# Antibody variants against Rickettsia prowazekii RP826

The target is RP826, an uncharacterized protein from Rickettsia prowazekii. The antibody Fv sits on a mostly helical site formed by two separate stretches of the chain.

Target sequence: MKLIKEDIDKIVRRIFAKQHPLLPKIMINWHKIVGFNFSTKALPLKIKTYTYKKQKINILLIQAEDNATAAELPYYQDIILERIKIYLGFEAIHQMNVTFYKAKSKVR

Starting Fv: VH: QITLKESGPTLVKPTQTLTLTCTFSGFSSITYGMVVSWIRQPPGKALEWLASISSSRTKYNNPSLKSRLTVTKDTSKNQVVLTMTNMDPVDTATYYCARSDLSIDTLGATDVWGQGTLVTVSS VL: DIQMTQSPSSLSTSVGDRVTITCRASQGIIDFLAWYQQKPGKAPKLLIYATSKLQSGVASRFSGSGSGTDFTFTISSLQPEDVATYFCQQYLNRRYTFGQGTKLEIK

Here is the predicted structure of the unmutated complex.
Amino acid sequence: MKLIKEDIDKIVRRIFAKQHPLLPKIMINWHKIVGFNFSTKALPLKIKTYTYKKQKINILLIQAEDNATAAELPYYQDIILERIKIYLGFEAIHQMNVTFYKAKSKVR
Amino acid sequence: QITLKESGPTLVKPTQTLTLTCTFSGFSSITYGMVVSWIRQPPGKALEWLASISSSRTKYNNPSLKSRLTVTKDTSKNQVVLTMTNMDPVDTATYYCARSDLSIDTLGATDVWGQGTLVTVSS
Amino acid sequence: DIQMTQSPSSLSTSVGDRVTITCRASQGIIDFLAWYQQKPGKAPKLLIYATSKLQSGVASRFSGSGSGTDFTFTISSLQPEDVATYFCQQYLNRRYTFGQGTKLEIK
Repeated sequence: MKLIKEDIDKIVRRIFAKQHPLLPKIMINWHKIVGFNFSTKALPLKIKTYTYKKQKINILLIQAEDNATAAELPYYQDIILERIKIYLGFEAIHQMNVTFYKAKSKVR
Repeated sequence: QITLKESGPTLVKPTQTLTLTCTFSGFSSITYGMVVSWIRQPPGKALEWLASISSSRTKYNNPSLKSRLTVTKDTSKNQVVLTMTNMDPVDTATYYCARSDLSIDTLGATDVWGQGTLVTVSS
Repeated sequence: DIQMTQSPSSLSTSVGDRVTITCRASQGIIDFLAWYQQKPGKAPKLLIYATSKLQSGVASRFSGSGSGTDFTFTISSLQPEDVATYFCQQYLNRRYTFGQGTKLEIK
């Protein structure tokens, strides 16, 4: 019993350590960033980093629950990025990419 | 519990520079999501946002007044200072400092206001 | 800037009546809408944030609803101490804009 729980804790910490360090802060406070309405309809999944003209660019990848949300949420990109900047204290995220992805667990 | 108080001159002459100080207390309420804003209200008119500064010193100015406004933060004194240049009689208003915080349940709504200070611009 | 249009500009009604005030944004603001009460010579007091969430210590007769661009503020049963000016504010972005206000009086 105790060994199984300790093993689960280690697995969770390894998963967490492989994520971008800012993603947990964004996930925990997602409703404060996008509001209550969007926080139930979309989820921040990961942060991808790439280099353009010697500058590092962080892109927040967001999964929307449906096509309507995926179409609407990008309209608010500048506002969402500004709220993240204020919340974290610096320009942590430069772009966001919103996709609709059907859950594989939907069986028919 | 944070509290805010505005201080500065109550009478300025046209073309002079106004300097207002917001002093805040309530040490336990300091967070990374905190934003201090300056907001004014001309007599009998709507509120108008002027400028804001975050806990990381990111600054935001009302574009219609951008060249006239400077906002700075002195963390050692728990103060935010507004400077507004070239004052004019139309700038007569009650000036408030106010707090919002994106890290708390209000999601950045302005939940704490100073008492306000009336600034009259007159020759 | 996002314009906030509030109506009516004034309202006179009786104690115990239901009061309804509306606010329209010139573009979508999601649910980042607050309602304030301001009594003469006093600073604004936050009543409602995020469209419908009641601020701590605020009476339950105050409520808010709406989404996107159209928002409503309601006092379910007007009390004498509710005489004040009420206004909405968008806080979707840092360029806060406020409604013109609704002066509420008791007749």

One stretch runs from Asn29 to Phe38 and the other from Tyr75 to Gly89, each mixing hydrophobic and charged side chains. Antibody residues are marked HC (heavy chain) or LC (light chain) and numbered sequentially along each chain; unmarked residues belong to the target. Every structure and outcome here is computed, and nothing rests on a binding measurement. Each variant is compared with the template, the best design so far.

## HC Gly33Tyr + HC Ser103Trp + LC Ile30Tyr

HC Gly33 grazes Ile86 and Tyr87. HC Ser103 lies against Tyr87 and makes a backbone hydrogen bond to Lys32, while LC Ile30 rests on Phe38 and Tyr76. This variant is predicted to bind far more weakly. No reliable pose emerges, though three added aromatic rings may simply be too bulky.

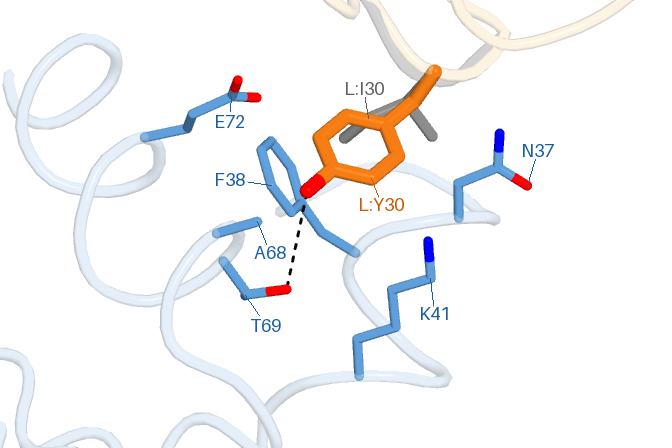
LC Ile30Tyr near Asn37, Phe38 and Glu72, with the old binder overlaid on the new pose (old side chain gray, new orange, target blue). These views use one predicted model apiece and draw its polar contacts as dashes; only those that persist from model to model count as bonds in the text.

## HC Val35Leu + LC Asn93Gly + LC Arg94Ser

HC Val35 only just reaches Ile86, and LC Asn93 skims Ile79. LC Arg94 contacts Glu82 and Ile86, close to the positive Arg83. The calculation strongly favors the combination, which becomes the template.

The longer HC Leu35 now packs against Ile86, and HC Gly33 gains a backbone-to-backbone hydrogen bond with the same residue. LC Ser94 hydrogen-bonds to Glu82, while LC Gly93 stays peripheral. Better packing and relief of charge repulsion probably both help, but their shares cannot be separated.

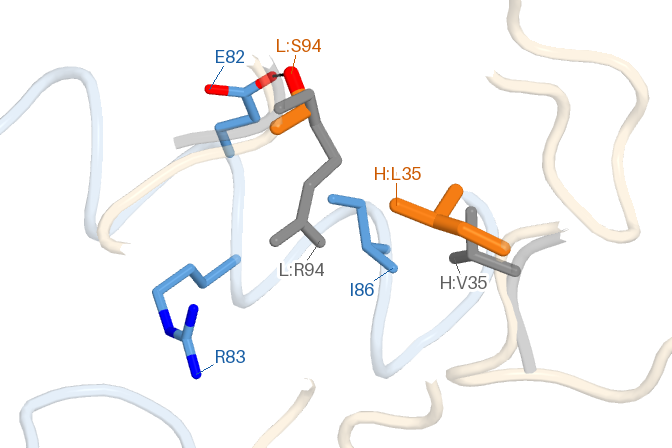
LC Arg94Ser and HC Val35Leu with Glu82, Arg83 and Ile86.

## HC Tyr32Met + HC Tyr60Lys + LC Tyr91Gln

HC Tyr32 covers Leu88 and Gly89, HC Tyr60 lies across Glu82 and Ile86, and the LC Tyr91 backbone bonds to Arg83. Replacing all three is predicted to be severely damaging. Without a dependable pose, the loss cannot be traced to any contact.

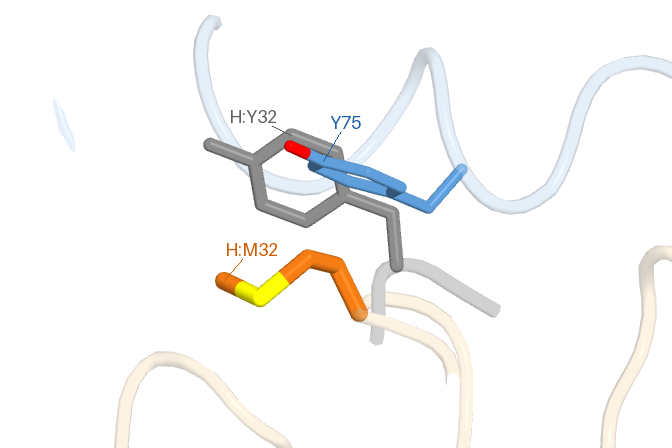
HC Tyr32Met near Tyr75, with the old binder overlaid on the new pose.

## HC Tyr60Asn

Here only HC Tyr60, the ring over Glu82 and Ile86, changes. The mutation is predicted to diminish binding. Asparagine hydrogen-bonds to Glu82 but gives up the packing, which suggests that the broad ring is worth more than one polar contact.

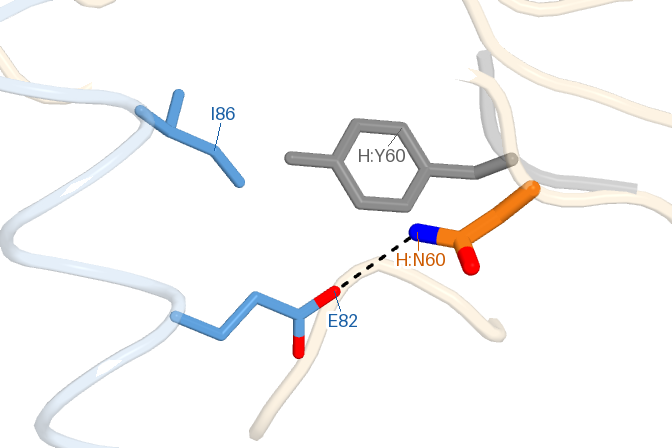
HC Tyr60Asn with Glu82 and Ile86.

## HC Leu35Ile + HC Tyr60Lys + LC Gly93Ser

HC Leu35 and HC Tyr60 share Ile86, the latter also touching Glu82, and LC Gly93 brushes Ile79 and Glu82. Together the mutations are predicted to destabilize the complex greatly. The pose is uncertain, but disturbing two partners of Ile86 is a plausible cause.

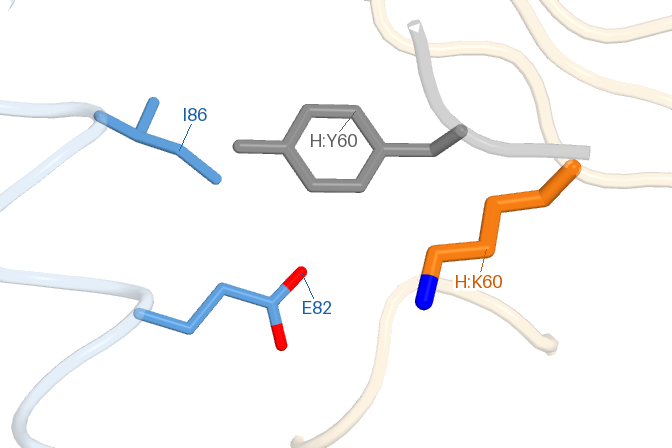
HC Tyr60Lys with Glu82 and Ile86.

## LC Ile30Val

LC Ile30, against Phe38 and Tyr76, is shortened by one carbon. Predicted binding is much weaker. Valine still touches both rings, but HC Tyr60 loses Glu82 and HC Leu102 loses Arg83. The local contacts do not explain so large a penalty; the Fv may settle differently.

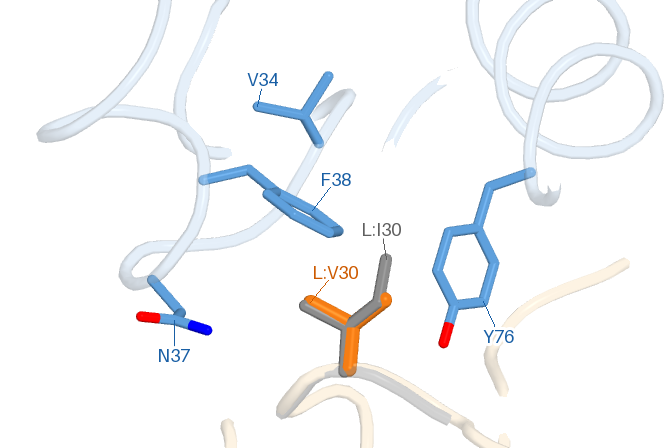
LC Ile30Val with Val34, Asn37, Phe38 and Tyr76.

## LC Phe32Trp

LC Phe32 nestles against Val34, Gly35 and Arg83. Tryptophan is strongly disfavored by the calculation. It keeps those neighbors, but the hydrogen bonds from HC Leu107 to Arg83 and LC Ser94 to Glu82 disappear. The larger ring probably pushes nearby partners apart.

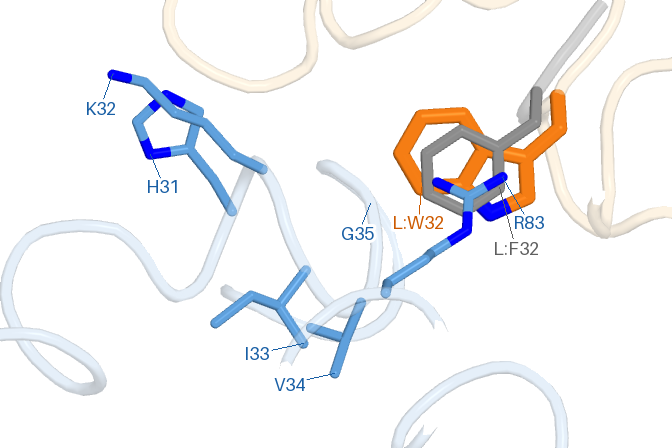
LC Phe32Trp with Val34, Gly35 and Arg83.

## LC Ile30Ala + LC Lys53Leu

Both original side chains meet aromatics: LC Ile30 touches Phe38 and Tyr76, and LC Lys53 touches Phe36. The pair is predicted to diminish binding sharply, and no trustworthy pose results. The earlier valine result casts suspicion on alanine, though either mutation could contribute.

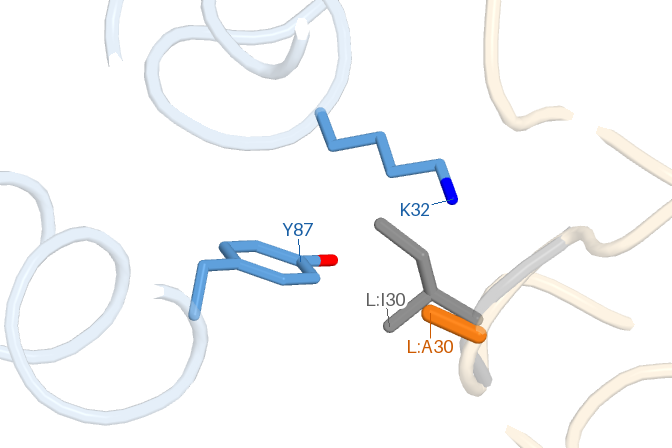
LC Ile30Ala near Lys32 and Tyr87, with the old binder overlaid on the new pose.

## HC Leu35Tyr + HC Ser103Trp + LC Tyr91Gln

HC Leu35 contacts Ile86, HC Ser103 meets Lys32 and Tyr87, and LC Tyr91 bonds to Arg83. The variant is predicted to bind far more weakly.

HC Trp103 reaches Asn29, LC Gln91 keeps the backbone bond, and HC Tyr32 gains hydrogen bonds. However, HC Tyr35 hardly meets Ile86, and HC Gly33 loses its bond there. The additions apparently cannot make up for a poorer fit around Ile86.

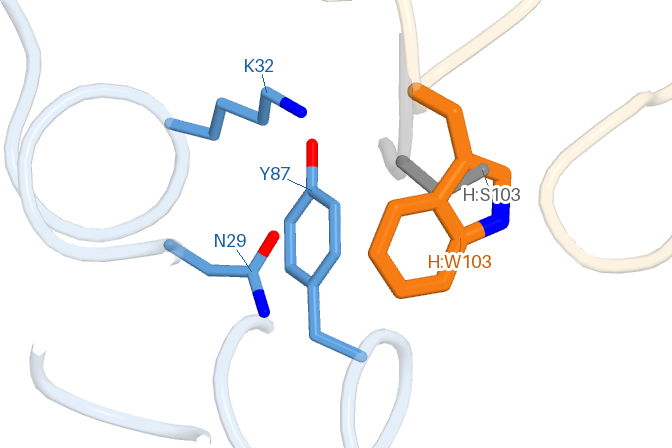
HC Ser103Trp with Asn29, Lys32 and Tyr87.

## LC Asp31Ser

LC Asp31 sits against Gly35 and Phe36 and hydrogen-bonds to the backbone of Phe36 and Asn37. Serine is predicted to be highly damaging, leaving the pose unresolved. A carboxylate suits the free backbone NH groups at the start of a helix, and short, neutral serine is probably a poor substitute.

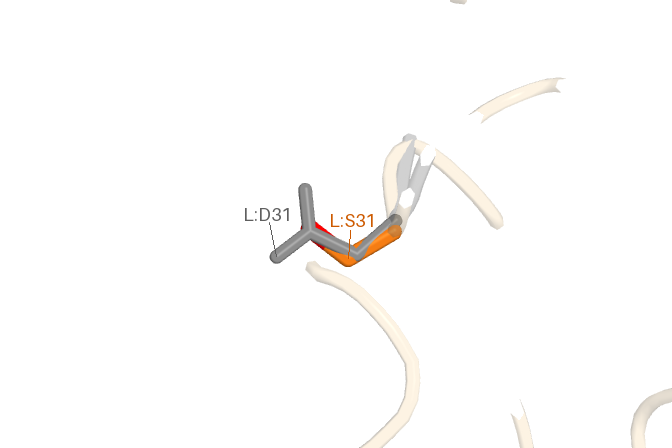
LC Asp31Ser, with the old binder overlaid on the new pose and no target residue near enough to draw.

## LC Lys53Val

LC Lys53 leans on Phe36. The calculation disfavors valine here. It scarcely reaches the ring, and packing elsewhere on Gly35, Tyr76 and Glu82 is lost. Lysine's long aliphatic stem likely supplies the needed reach.

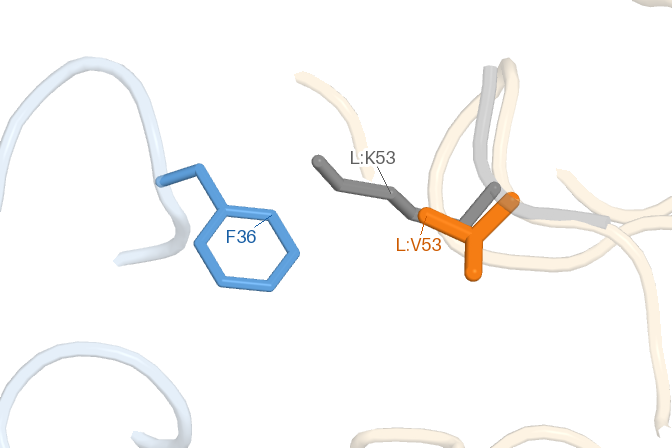
LC Lys53Val with Phe36.

## LC Leu92Tyr

LC Leu92 packs against Tyr76 and Ile79, and its backbone bonds to Arg83. Tyrosine is predicted to destabilize the complex severely. The packing survives, but that bond and the one from LC Ser94 to Glu82 do not, as though the ring displaces the loop.

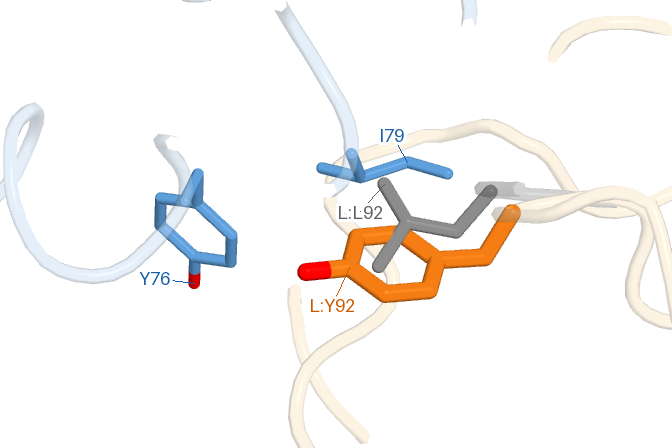
LC Leu92Tyr with Tyr76 and Ile79.

## HC Ser103Phe + LC Phe32Ile + LC Leu92Trp

HC Ser103 touches Lys32 and Tyr87, while LC Phe32 and LC Leu92 both engage Arg83 and nearby hydrophobic residues. Much weaker binding is predicted. No convincing pose is available to explain it, although the fit around Arg83 may suffer.

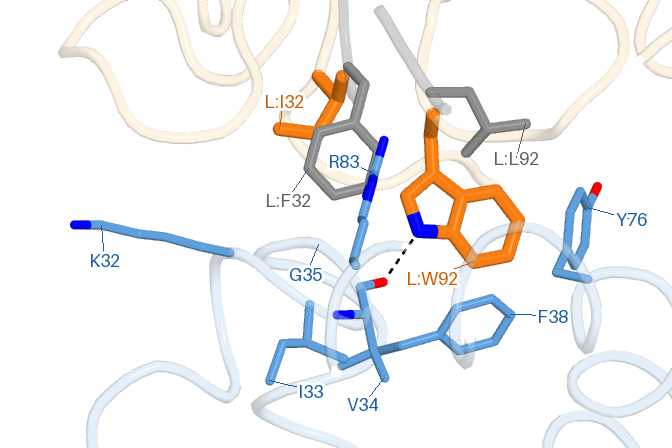
LC Leu92Trp and LC Phe32Ile with Val34, Gly35, Tyr76 and Arg83.

## HC Tyr32Ser

HC Tyr32 lies over Leu88 and Gly89 at one end of the site. Serine is predicted to boost binding, and it joins the template. It retains the Leu88 contact, while HC Leu102 gains Tyr87 and LC Ser94 adds a backbone bond to Glu82. Removing the ring may let the other loops seat more closely.

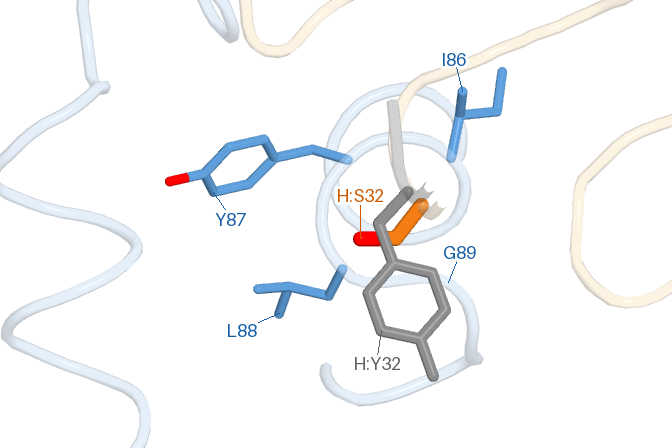
HC Tyr32Ser with Ile86, Tyr87, Leu88 and Gly89.

## LC Ile30Ser + LC Phe32Trp

LC Ile30 contacts Phe38 and Tyr76, and LC Phe32 contacts Val34, Gly35 and Arg83. The calculation heavily disfavors this pair. New hydrogen bonds form to Tyr76 and Glu82, but HC Gly33 and HC Leu35 lose their hold on Ile86, and HC Leu102 leaves Tyr87. The light-chain gains seem to come at the expense of heavy-chain fit.

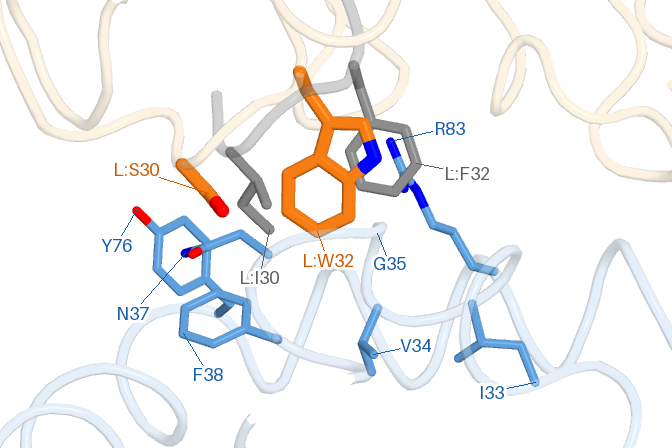
LC Phe32Trp and LC Ile30Ser with Val34, Phe38, Tyr76 and Arg83.

## HC Ser32Arg + HC Leu102Ile

HC Ser32 touches Leu88, and HC Leu102 rests on Arg83, Ile86 and Tyr87. This variant is predicted to bind slightly more tightly and becomes the template. HC Arg32 keeps the Leu88 packing and adds a hydrogen bond to its backbone, while HC Ile102 trades Tyr87 for Lys32. Either change could account for the small gain.

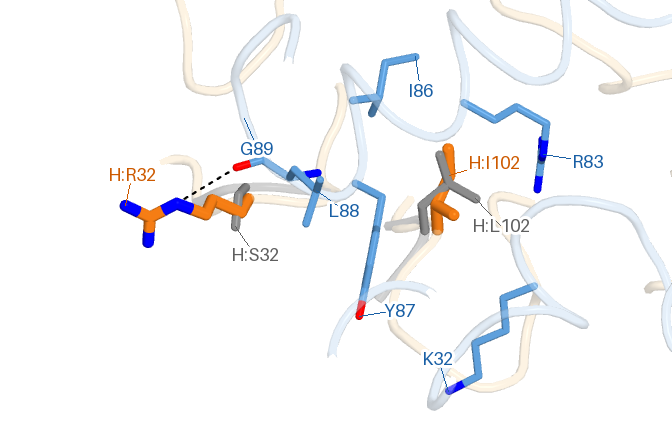
HC Leu102Ile and HC Ser32Arg with Lys32, Arg83, Ile86 and Leu88.

## LC Tyr91Glu

LC Tyr91 bonds to Arg83 through its backbone. Glutamate is predicted to be very damaging, despite the nearby positive charge. That bond persists and contacts appear at Lys85 and Gly89, but HC Gly33 and HC Leu35 release Ile86, and HC Arg32 stops packing against Leu88. The tyrosine may help position the two antibody domains.

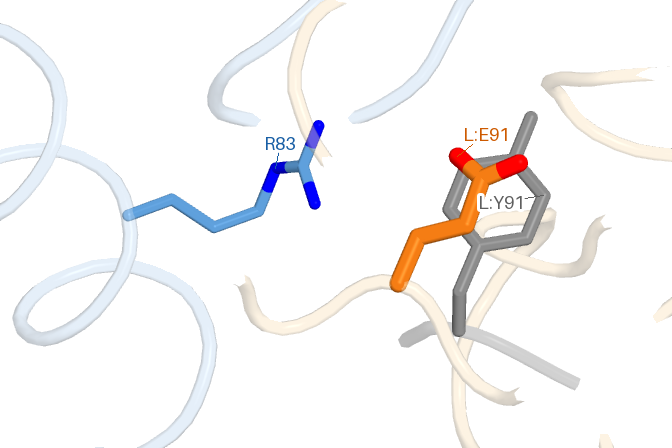
LC Tyr91Glu with Arg83.

## HC Tyr32Arg + HC Val35Leu + HC Leu102Ile + LC Asn93Gly + LC Arg94Ser

The best design overall carries these five mutations. Its modelled interface is well defined, and it is predicted to bind far more tightly than the starting Fv.

Final Fv: VH: QITLKESGPTLVKPTQTLTLTCTFSGFSSITRGMLVSWIRQPPGKALEWLASISSSRTKYNNPSLKSRLTVTKDTSKNQVVLTMTNMDPVDTATYYCARSDISIDTLGATDVWGQGTLVTVSS VL: DIQMTQSPSSLSTSVGDRVTITCRASQGIIDFLAWYQQKPGKAPKLLIYATSKLQSGVASRFSGSGSGTDFTFTISSLQPEDVATYFCQQYLGSRYTFGQGTKLEIK

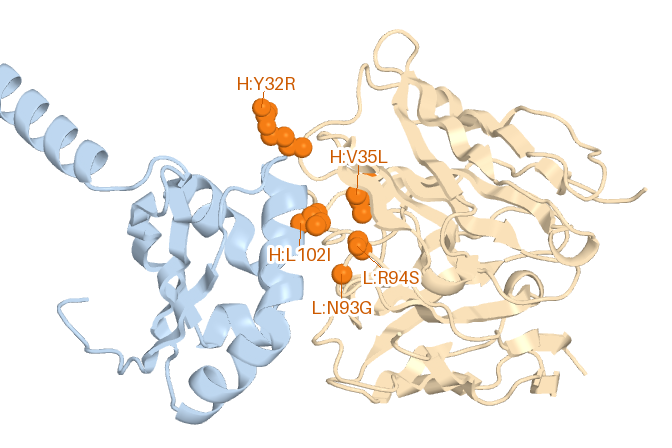
The final complex, with the target pale blue, the binder pale orange and side chains that differ from the start as orange spheres.

## What RP826 wants from a binder

The predictions favor a snug hydrophobic surround for Ile86: leucine at HC 35, tyrosine at HC 60 and a branched aliphatic residue at HC 102, with HC Gly33 bonding to its backbone. Arg83 is held by backbone bonds from HC Leu107, LC Tyr91 and LC Leu92. Beside it, the favored designs offer Glu82 a small, neutral hydrogen-bond donor at LC 94. Near Leu88, they carry serine or arginine at HC 32 in place of tyrosine.

Along Val34 to Phe38, the calculation prefers isoleucine at LC 30, aspartate at LC 31, phenylalanine at LC 32 and the reach of lysine at LC 53.

The predictions argue against shortening LC Ile30, enlarging LC Phe32 or LC Leu92, and removing the ring of HC Tyr60 or LC Tyr91. Aromatics at HC 103 appear only in disfavored combinations, so their individual effect is unknown. Above all, extra hydrogen bonds do not appear to pay when the fit around Ile86 is lost.